The target is a DUF1871 family protein from an unclassified Paenibacillus, and the sequence used here may be just one domain of it. Its binding site combines loops with parts of helices, and the binder is a nanobody of 121 residues.

Target sequence: MNISYDKVEDVINKWDPINLFPLFPPDEYKKEIDFIANFTKKSNDTKEIANYIYVIFTEHFGETVFDKDRDECLTIANSLLE

Starting nanobody: QVQLVESGGGSVQAGGSLRLSCAASGYIYSILYMAWFRQAPGKGDERVAVIYRGSSNPNYADSVKGRFTISQDNAKNTVYLQMNSLKPEDTALYYCASRRRLSKGEYEYNWGQGTQVTVSS

Predicted complex (target, then binder):
Amino acid sequence: MNISYDKVEDVINKWDPINLFPLFPPDEYKKEIDFIANFTKKSNDTKEIANYIYVIFTEHFGETVFDKDRDECLTIANSLLE
Amino acid sequence: QVQLVESGGGSVQAGGSLRLSCAASGYIYSILYMAWFRQAPGKGDERVAVIYRGSSNPNYADSVKGRFTISQDNAKNTVYLQMNSLKPEDTALYYCASRRRLSKGEYEYNWGQGTQVTVSS
């Protein structure tokens, strides 16, 4: 499975889990997208990708602000592999 | 029901420093983040810096990265913007904004009136 940077960017920005758009610049999730895209070069296991998404957003935004659960992150991971 | 009050603006020579404050009051416990924006004459609004509640991972506009630092005092519900190595291009009305969660999927934005920063060459 080849997941391009553009695919990761499109999925994450459409998801907008912190609800930043349209107020914030369109590249506001660049840090998260960079980390996720790099991780998907090392793994195409949906469960691993979902856990990585959960961890990255929790670390970057905190548990108070990032309130999505691991099942939602699994849905996003599946979208990346479509 | 959140009030934001900015302070610390003023005039400074290029290369100088200023520290802005934004104090929040009212229904502050549902605030998700606080951010600094600026509006220069003849330009649109620019998001300068943002800090998220419960996170130590702030984000900055490229134009200020390495020169400006956002920080917060959780006990005072106040965020600060330390502005170093100021340039004439930093001249703007600086205002803070907050976002709070009202209910699931429903959010409120609040804006302060702003504090003027003028940087002379």

All structures and binding effects described here are predicted by computation, not measured in a laboratory. Residues are numbered sequentially along each chain, without an antibody numbering scheme.

On the target, the site offers hydrophobic side chains (Leu20, Leu23, Phe24, Phe61, Val65), polar ones (Asn19, His60, Thr64) and acidic ones (Glu28, Asp67). The nanobody meets them with its three CDR loops and part of its framework. Each candidate is made from the working design, the best so far, and compared with it. We begin with the starting nanobody in that role.

The candidate with isoleucine in place of Tyr107, in CDR3, is predicted to bind about as well as the working design. The tyrosine rests against the target's Asn19, whereas isoleucine only grazes it. That ring contact seems to contribute little, and with nothing gained, the working design stays as it is.

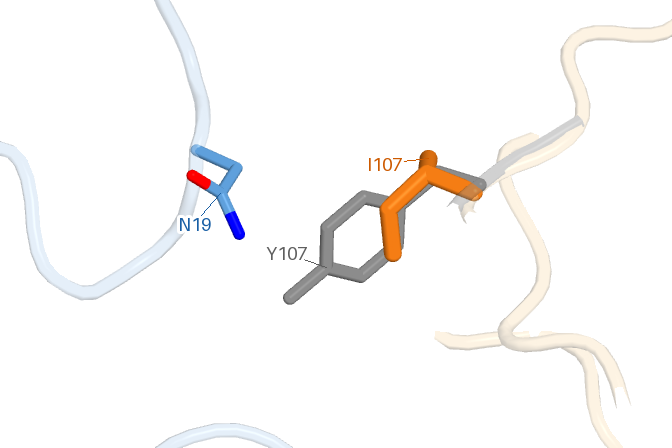
Isoleucine in place of Tyr107 beside the target's Asn19, with the old side chain in gray, the new one in orange and target residues in blue. Each close-up shows one of several predicted models, with close polar atoms joined by dashes; only those that persist from model to model count as bonds in the text.

With arginine in place of Gly54 in CDR2 and glutamate in place of Tyr107, the modelled hold on the target loosens. Gly54 lies at the edge of contact with the target's Gly62, and Tyr107 leans on the target's Asn19. The candidate cannot be placed reliably on the target, so its contacts are unknown. Either new charged side chain could be responsible, and neither is kept.

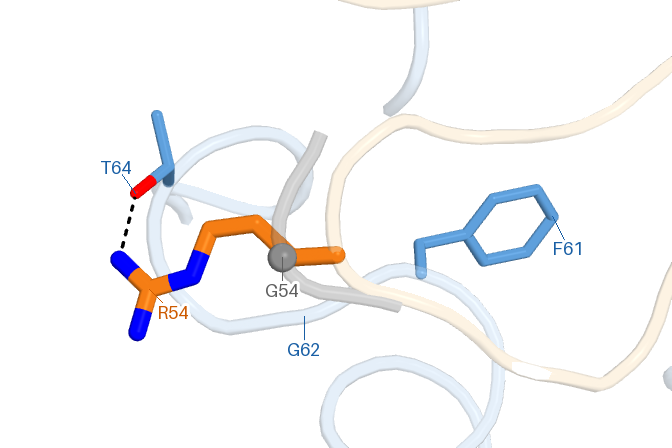
Arginine in place of Gly54, near the target's Phe61, Gly62 and Thr64.

If we introduce isoleucine in place of Arg101 in CDR3, we see weaker predicted binding. The arginine forms a salt bridge with the target's Asp67, which a hydrocarbon side chain cannot do. No dependable pose emerges, but losing the charge pair is a likely cause. Arg101 stays.

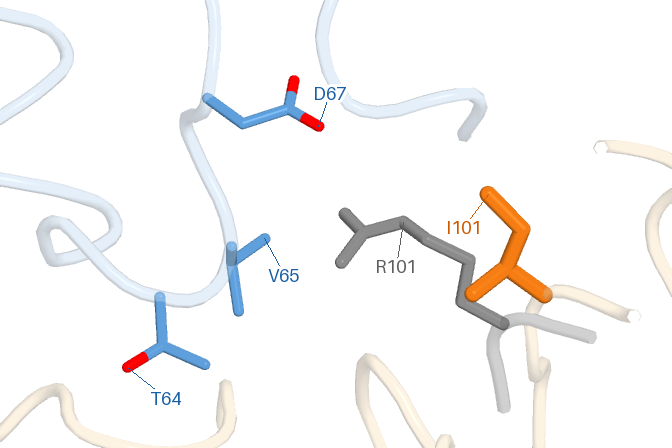
Isoleucine in place of Arg101, with the target's Thr64, Val65 and Asp67.

Introduced into the working design, leucine in place of Ala35 in CDR1 produces a computed loss in binding. The alanine just reaches the target's Phe24. Leucine might fill the gap or overfill it, and the result suggests there is too little room, although the pose is too uncertain to show a clash. We keep the alanine.

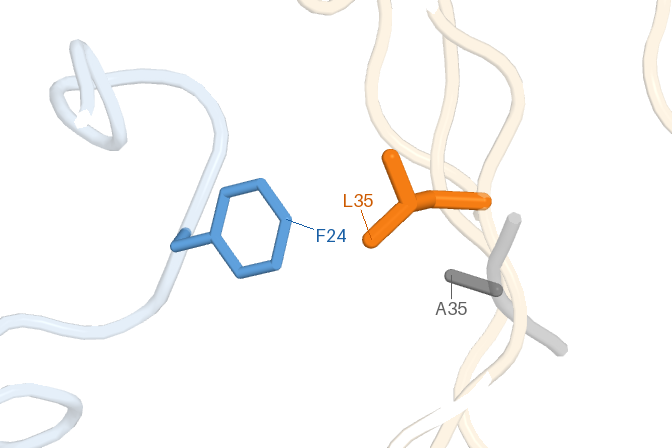
Leucine in place of Ala35, next to the target's Phe24.

The candidate with isoleucine in place of Asn59 in CDR2 behaves as a poorer binder in the prediction. The asparagine donates a hydrogen bond to the target's Glu28. Isoleucine is similar in size but offers that carboxylate no partner, which may explain the loss, though the candidate has no trustworthy pose to inspect. The edit is dropped.

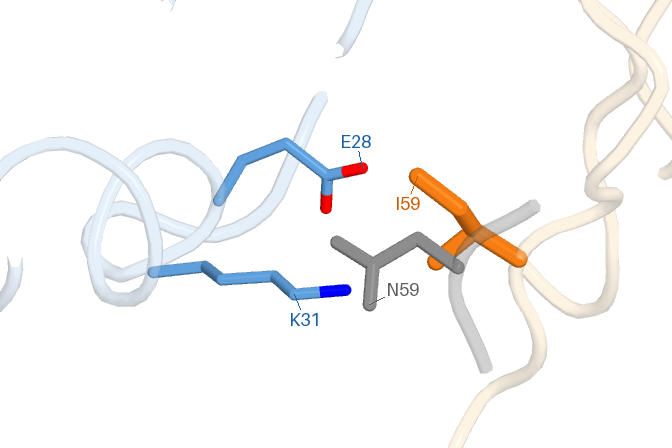
Isoleucine in place of Asn59, with the target's Glu28 and Lys31.

When tyrosine in place of Val50 in CDR2 comes together with serine in place of Arg101, the nanobody's grip is expected to slacken. Val50 sits against the target's Phe24, where a tyrosine could be too bulky, and serine cannot reproduce the salt bridge to the target's Asp67. The pose is unresolved and the two effects cannot be separated. Both edits are set aside.

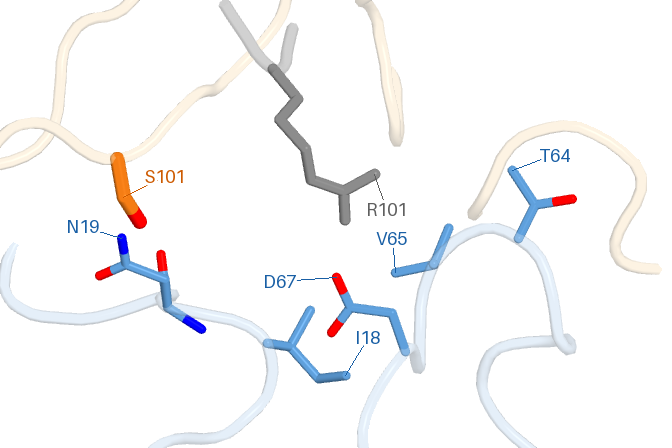
Serine in place of Arg101, with the candidate laid onto the earlier design's pose, near the target's Asn19, Thr64, Val65 and Asp67.

If we put phenylalanine in place of Leu32 in CDR1 and histidine in place of Arg101, the model gives looser binding. Leu32 brushes the target's Thr64 and Val65. Histidine is shorter than arginine and mostly uncharged at neutral pH, so it is probably a poor partner for the target's Asp67. Without a reliable pose or a separate test, the phenylalanine's share is unknown, and we keep neither edit.

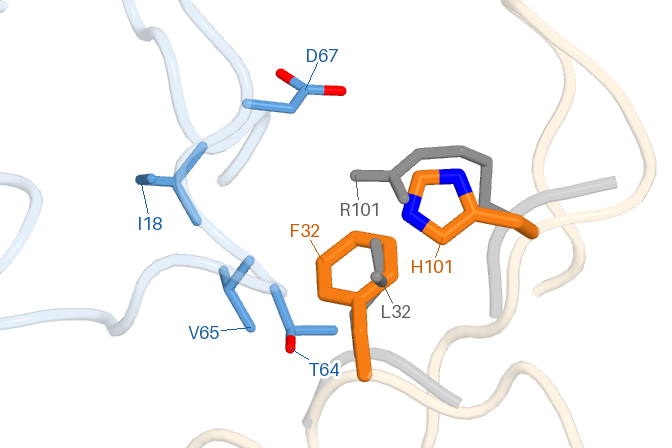
Histidine in place of Arg101 and phenylalanine in place of Leu32, with the target's Ile18, Thr64, Val65 and Asp67.

On its own, tyrosine in place of Arg101 lowers predicted binding. Tyrosine has length and a hydrogen-bonding tip, but no positive charge for the target's Asp67, and again the placement is uncertain. Isoleucine, serine, histidine and tyrosine differ widely, yet all give up the salt bridge, which points to charge as the feature that matters. Arg101 remains.

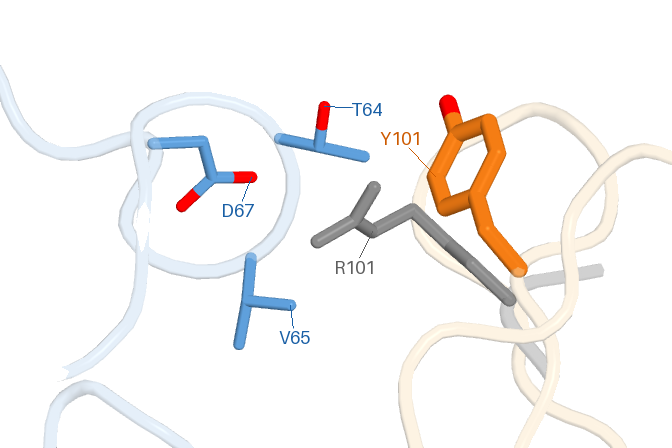
Tyrosine in place of Arg101, with the candidate laid onto the earlier design's pose, beside the target's Thr64, Val65 and Asp67.

The candidate with phenylalanine in place of Tyr33 in CDR1 and threonine in place of Pro58 in CDR2 is modelled as an improved binder. Phenylalanine keeps the tyrosine's contacts with the target's Leu20 and Phe24, and shedding the hydroxyl may suit these greasy neighbours. Proline only skims the target's Lys31, whereas threonine hydrogen-bonds to it through its own backbone.

Elsewhere, the nanobody's Arg47 settles against the target's Pro25. Its Tyr52 leaves the target's Val65 and gains a hydrogen bond to the target's Glu28, whose backbone now also bonds to the nanobody's Asn59. The credit cannot be divided, and both edits enter the working design.

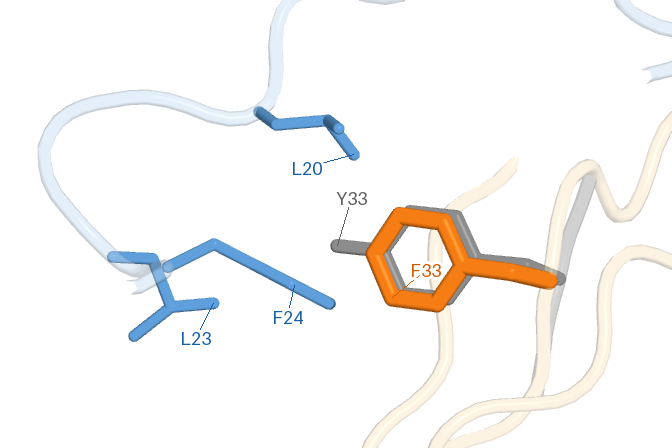
Phenylalanine in place of Tyr33, with the target's Leu20, Leu23 and Phe24.

With phenylalanine in place of Ser55 in CDR2, the predicted hold weakens. Serine hydrogen-bonds to the backbone of the target's His60 while lying against its Phe61. The new ring touches the target's Phe61 and Gly62, but the hydrogen bond is gone. Added surface apparently does not repay a well-placed polar bond, so Ser55 stays.

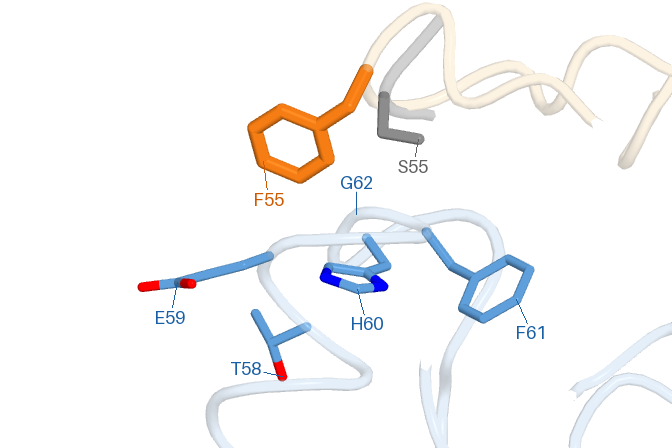
Phenylalanine in place of Ser55, beside the target's His60, Phe61 and Gly62.

If we introduce threonine in place of Arg53 in CDR2, we see tighter computed binding. In the working design the arginine makes only glancing contact with the target's Val65, and threonine does the same. The contacts do not explain the gain. The edit is carried forward.

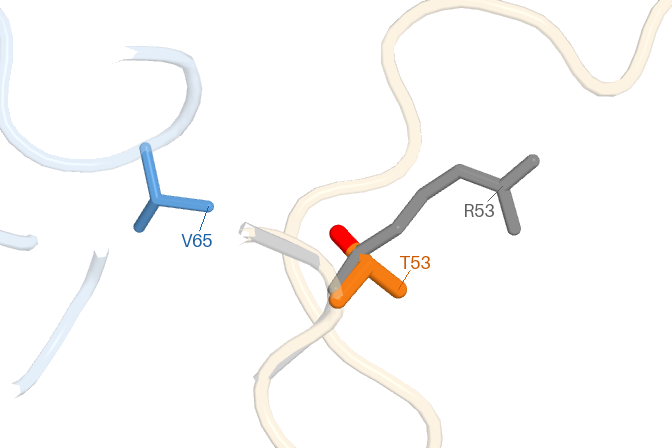
Threonine in place of Arg53, near the target's Val65.

Added to the working design, glutamate in place of Tyr109 in CDR3 brings a predicted gain in binding. By now the tyrosine scarcely reaches the target's Asn19, and glutamate is similarly marginal beside the target's Leu23. A hydrogen bond appears between the nanobody's Asn57 and the target's Lys31, so the benefit may be indirect. We adopt Glu109.

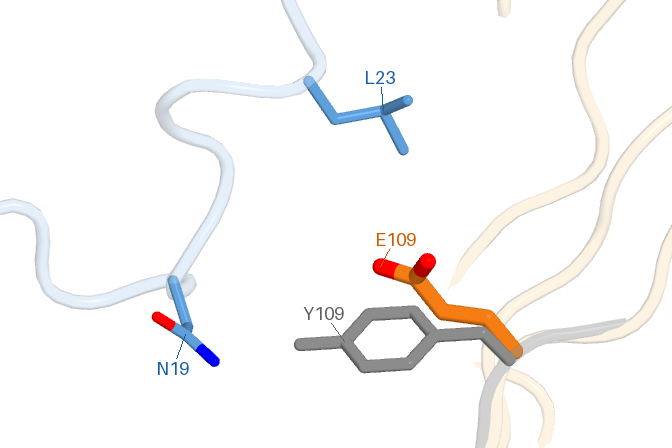
Glutamate in place of Tyr109, with the target's Asn19 and Leu23.

The candidate with isoleucine in place of Val50 and leucine in place of Gly54 is predicted to be a far weaker binder. Isoleucine keeps the valine's contact with the target's Phe24. Leucine presses against the target's Gly62, where glycine lay lightly along Phe61, Gly62, Thr64 and Val65.

The nanobody's Leu32, Asn57 and Arg99 pick up contacts with the target's Thr64, His60 and Ile18 backbone, respectively. However, its Phe33 and Tyr52 both lose the target's Leu20, and Tyr52 loses its bond to the target's Glu28. Extra bulk from either edit may be shifting the nanobody off the hydrophobic patch. Neither is kept.

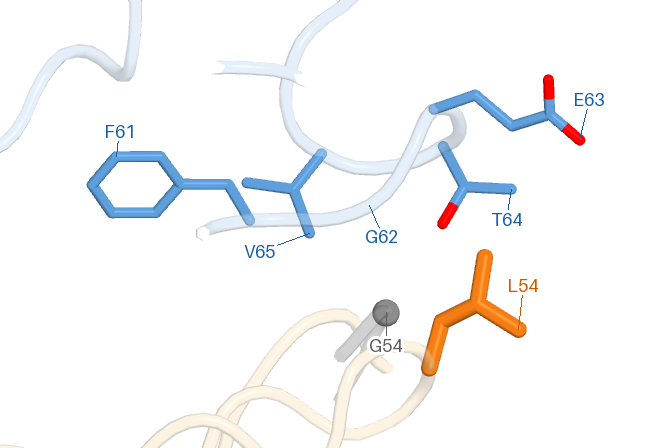
Leucine in place of Gly54, beside the target's loop from Phe61 to Val65.

Given phenylalanine in place of Tyr52 in CDR2 and glutamine in place of Arg99 in CDR3, the modelled hold tightens. Phenylalanine gives up the hydrogen bond to the target's Glu28 but stays against its Leu20 and Phe61. In the working design Arg99 bonds only to the backbone of the target's Asn19, while glutamine's amide engages the side chain too.

The nanobody's Phe33 also gains the target's Leu23, although its Asn57 loses the bond to the target's Lys31 and its Asn59 the bond to the target's Glu28 backbone. This comparison does not separate the edits, and both join the working design.

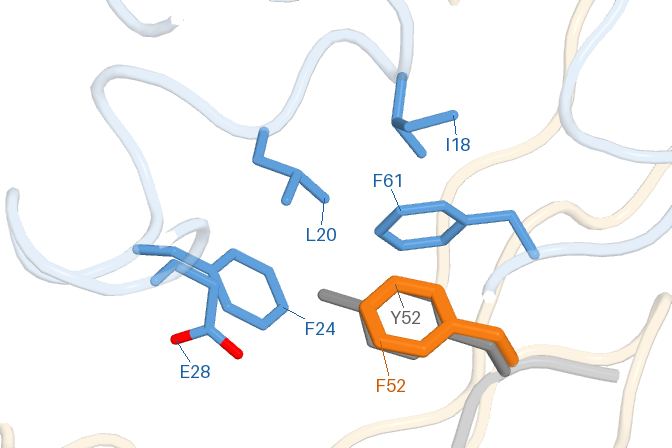
Phenylalanine in place of Tyr52, with the target's Leu20, Phe24, Glu28 and Phe61.

If we put arginine back in place of Gln99, predicted binding loosens. The backbone bond to the target's Asn19 survives, but the side-chain bond is lost. The nanobody's Phe33 also slips from the target's Leu23, and its Asp62 comes close to the like-charged Asp27 of the target. This single edit shows that glutamine helps in its own right when Phe52 is present, probably by pairing amide with amide. Gln99 stays.

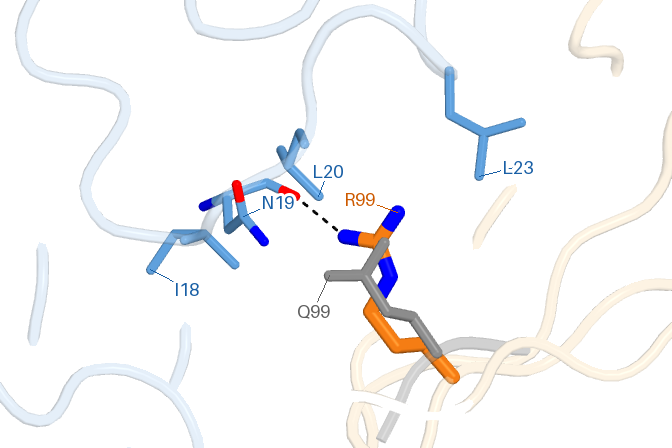
Arginine in place of Gln99, with the target's Ile18, Asn19, Leu20 and Leu23.

Together, arginine in place of Gln99 and aspartate in place of Glu106 in CDR3 reduce computed binding. Arginine again holds only the backbone of the target's Asn19, and neither acidic residue at the nanobody's position 106 has a lasting contact with the target. The arginine is the likely cause, since it also loses on its own. The working design is unchanged.

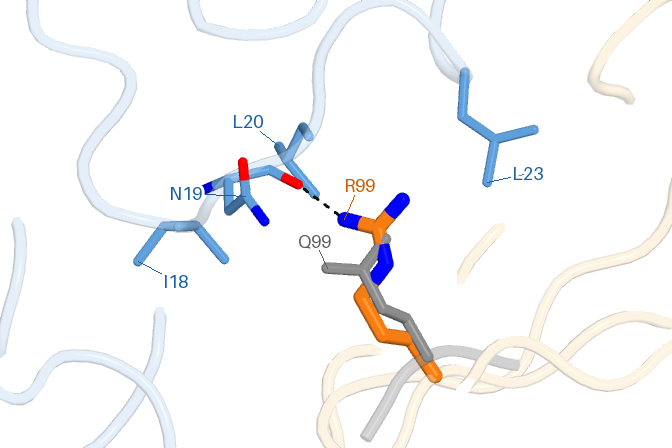
Arginine in place of Gln99 in the candidate that also carries Asp106, near the target's Asn19, Leu20 and Leu23.

The best design overall carries Phe33, Phe52, Thr53, Thr58, Gln99 and Glu109. It is predicted to bind far better than the starting nanobody, and its interface is modelled with confidence.

Final nanobody: QVQLVESGGGSVQAGGSLRLSCAASGYIYSILFMAWFRQAPGKGDERVAVIFTGSSNTNYADSVKGRFTISQDNAKNTVYLQMNSLKPEDTALYYCASQRRLSKGEYEENWGQGTQVTVSS

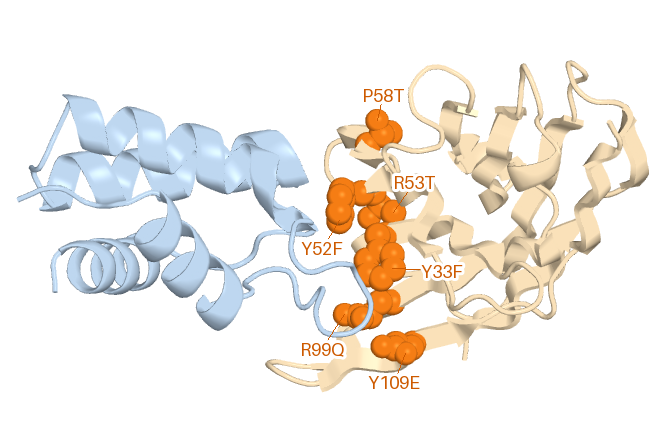
The whole final complex, with the target in pale blue, the nanobody in pale orange and the side chains that differ from the start as orange spheres.

For this target, the predictions favor nonpolar cover over its Leu20, Leu23, Phe24 and Phe61. The nanobody supplies this with Phe33, Phe52 and a compact Val50, backed by Phe37, Trp111 and Arg47 in the framework.

Around that patch, they favor closely matched polar partners. The nanobody's Arg101 supplies positive charge for the target's Asp67, and its Gln99 an amide for the target's Asn19. Its Asn59 and Arg47 meet the target's Glu28, its small Ser55 bonds to the target's backbone at His60 and Phe61, and its Thr58 backbone and Asn59 reach the target's Lys31. Threonine at the nanobody's position 53 and glutamate at 109 are also preferred, for less clear reasons.

The predictions argue against removing the charge at the nanobody's position 101, restoring arginine at 99, trading the hydrogen bonds at 55 or 59 for hydrophobic bulk, or enlarging Ala35. Larger side chains at its positions 50 and 54 also look unfavorable, though these were tested only alongside other edits.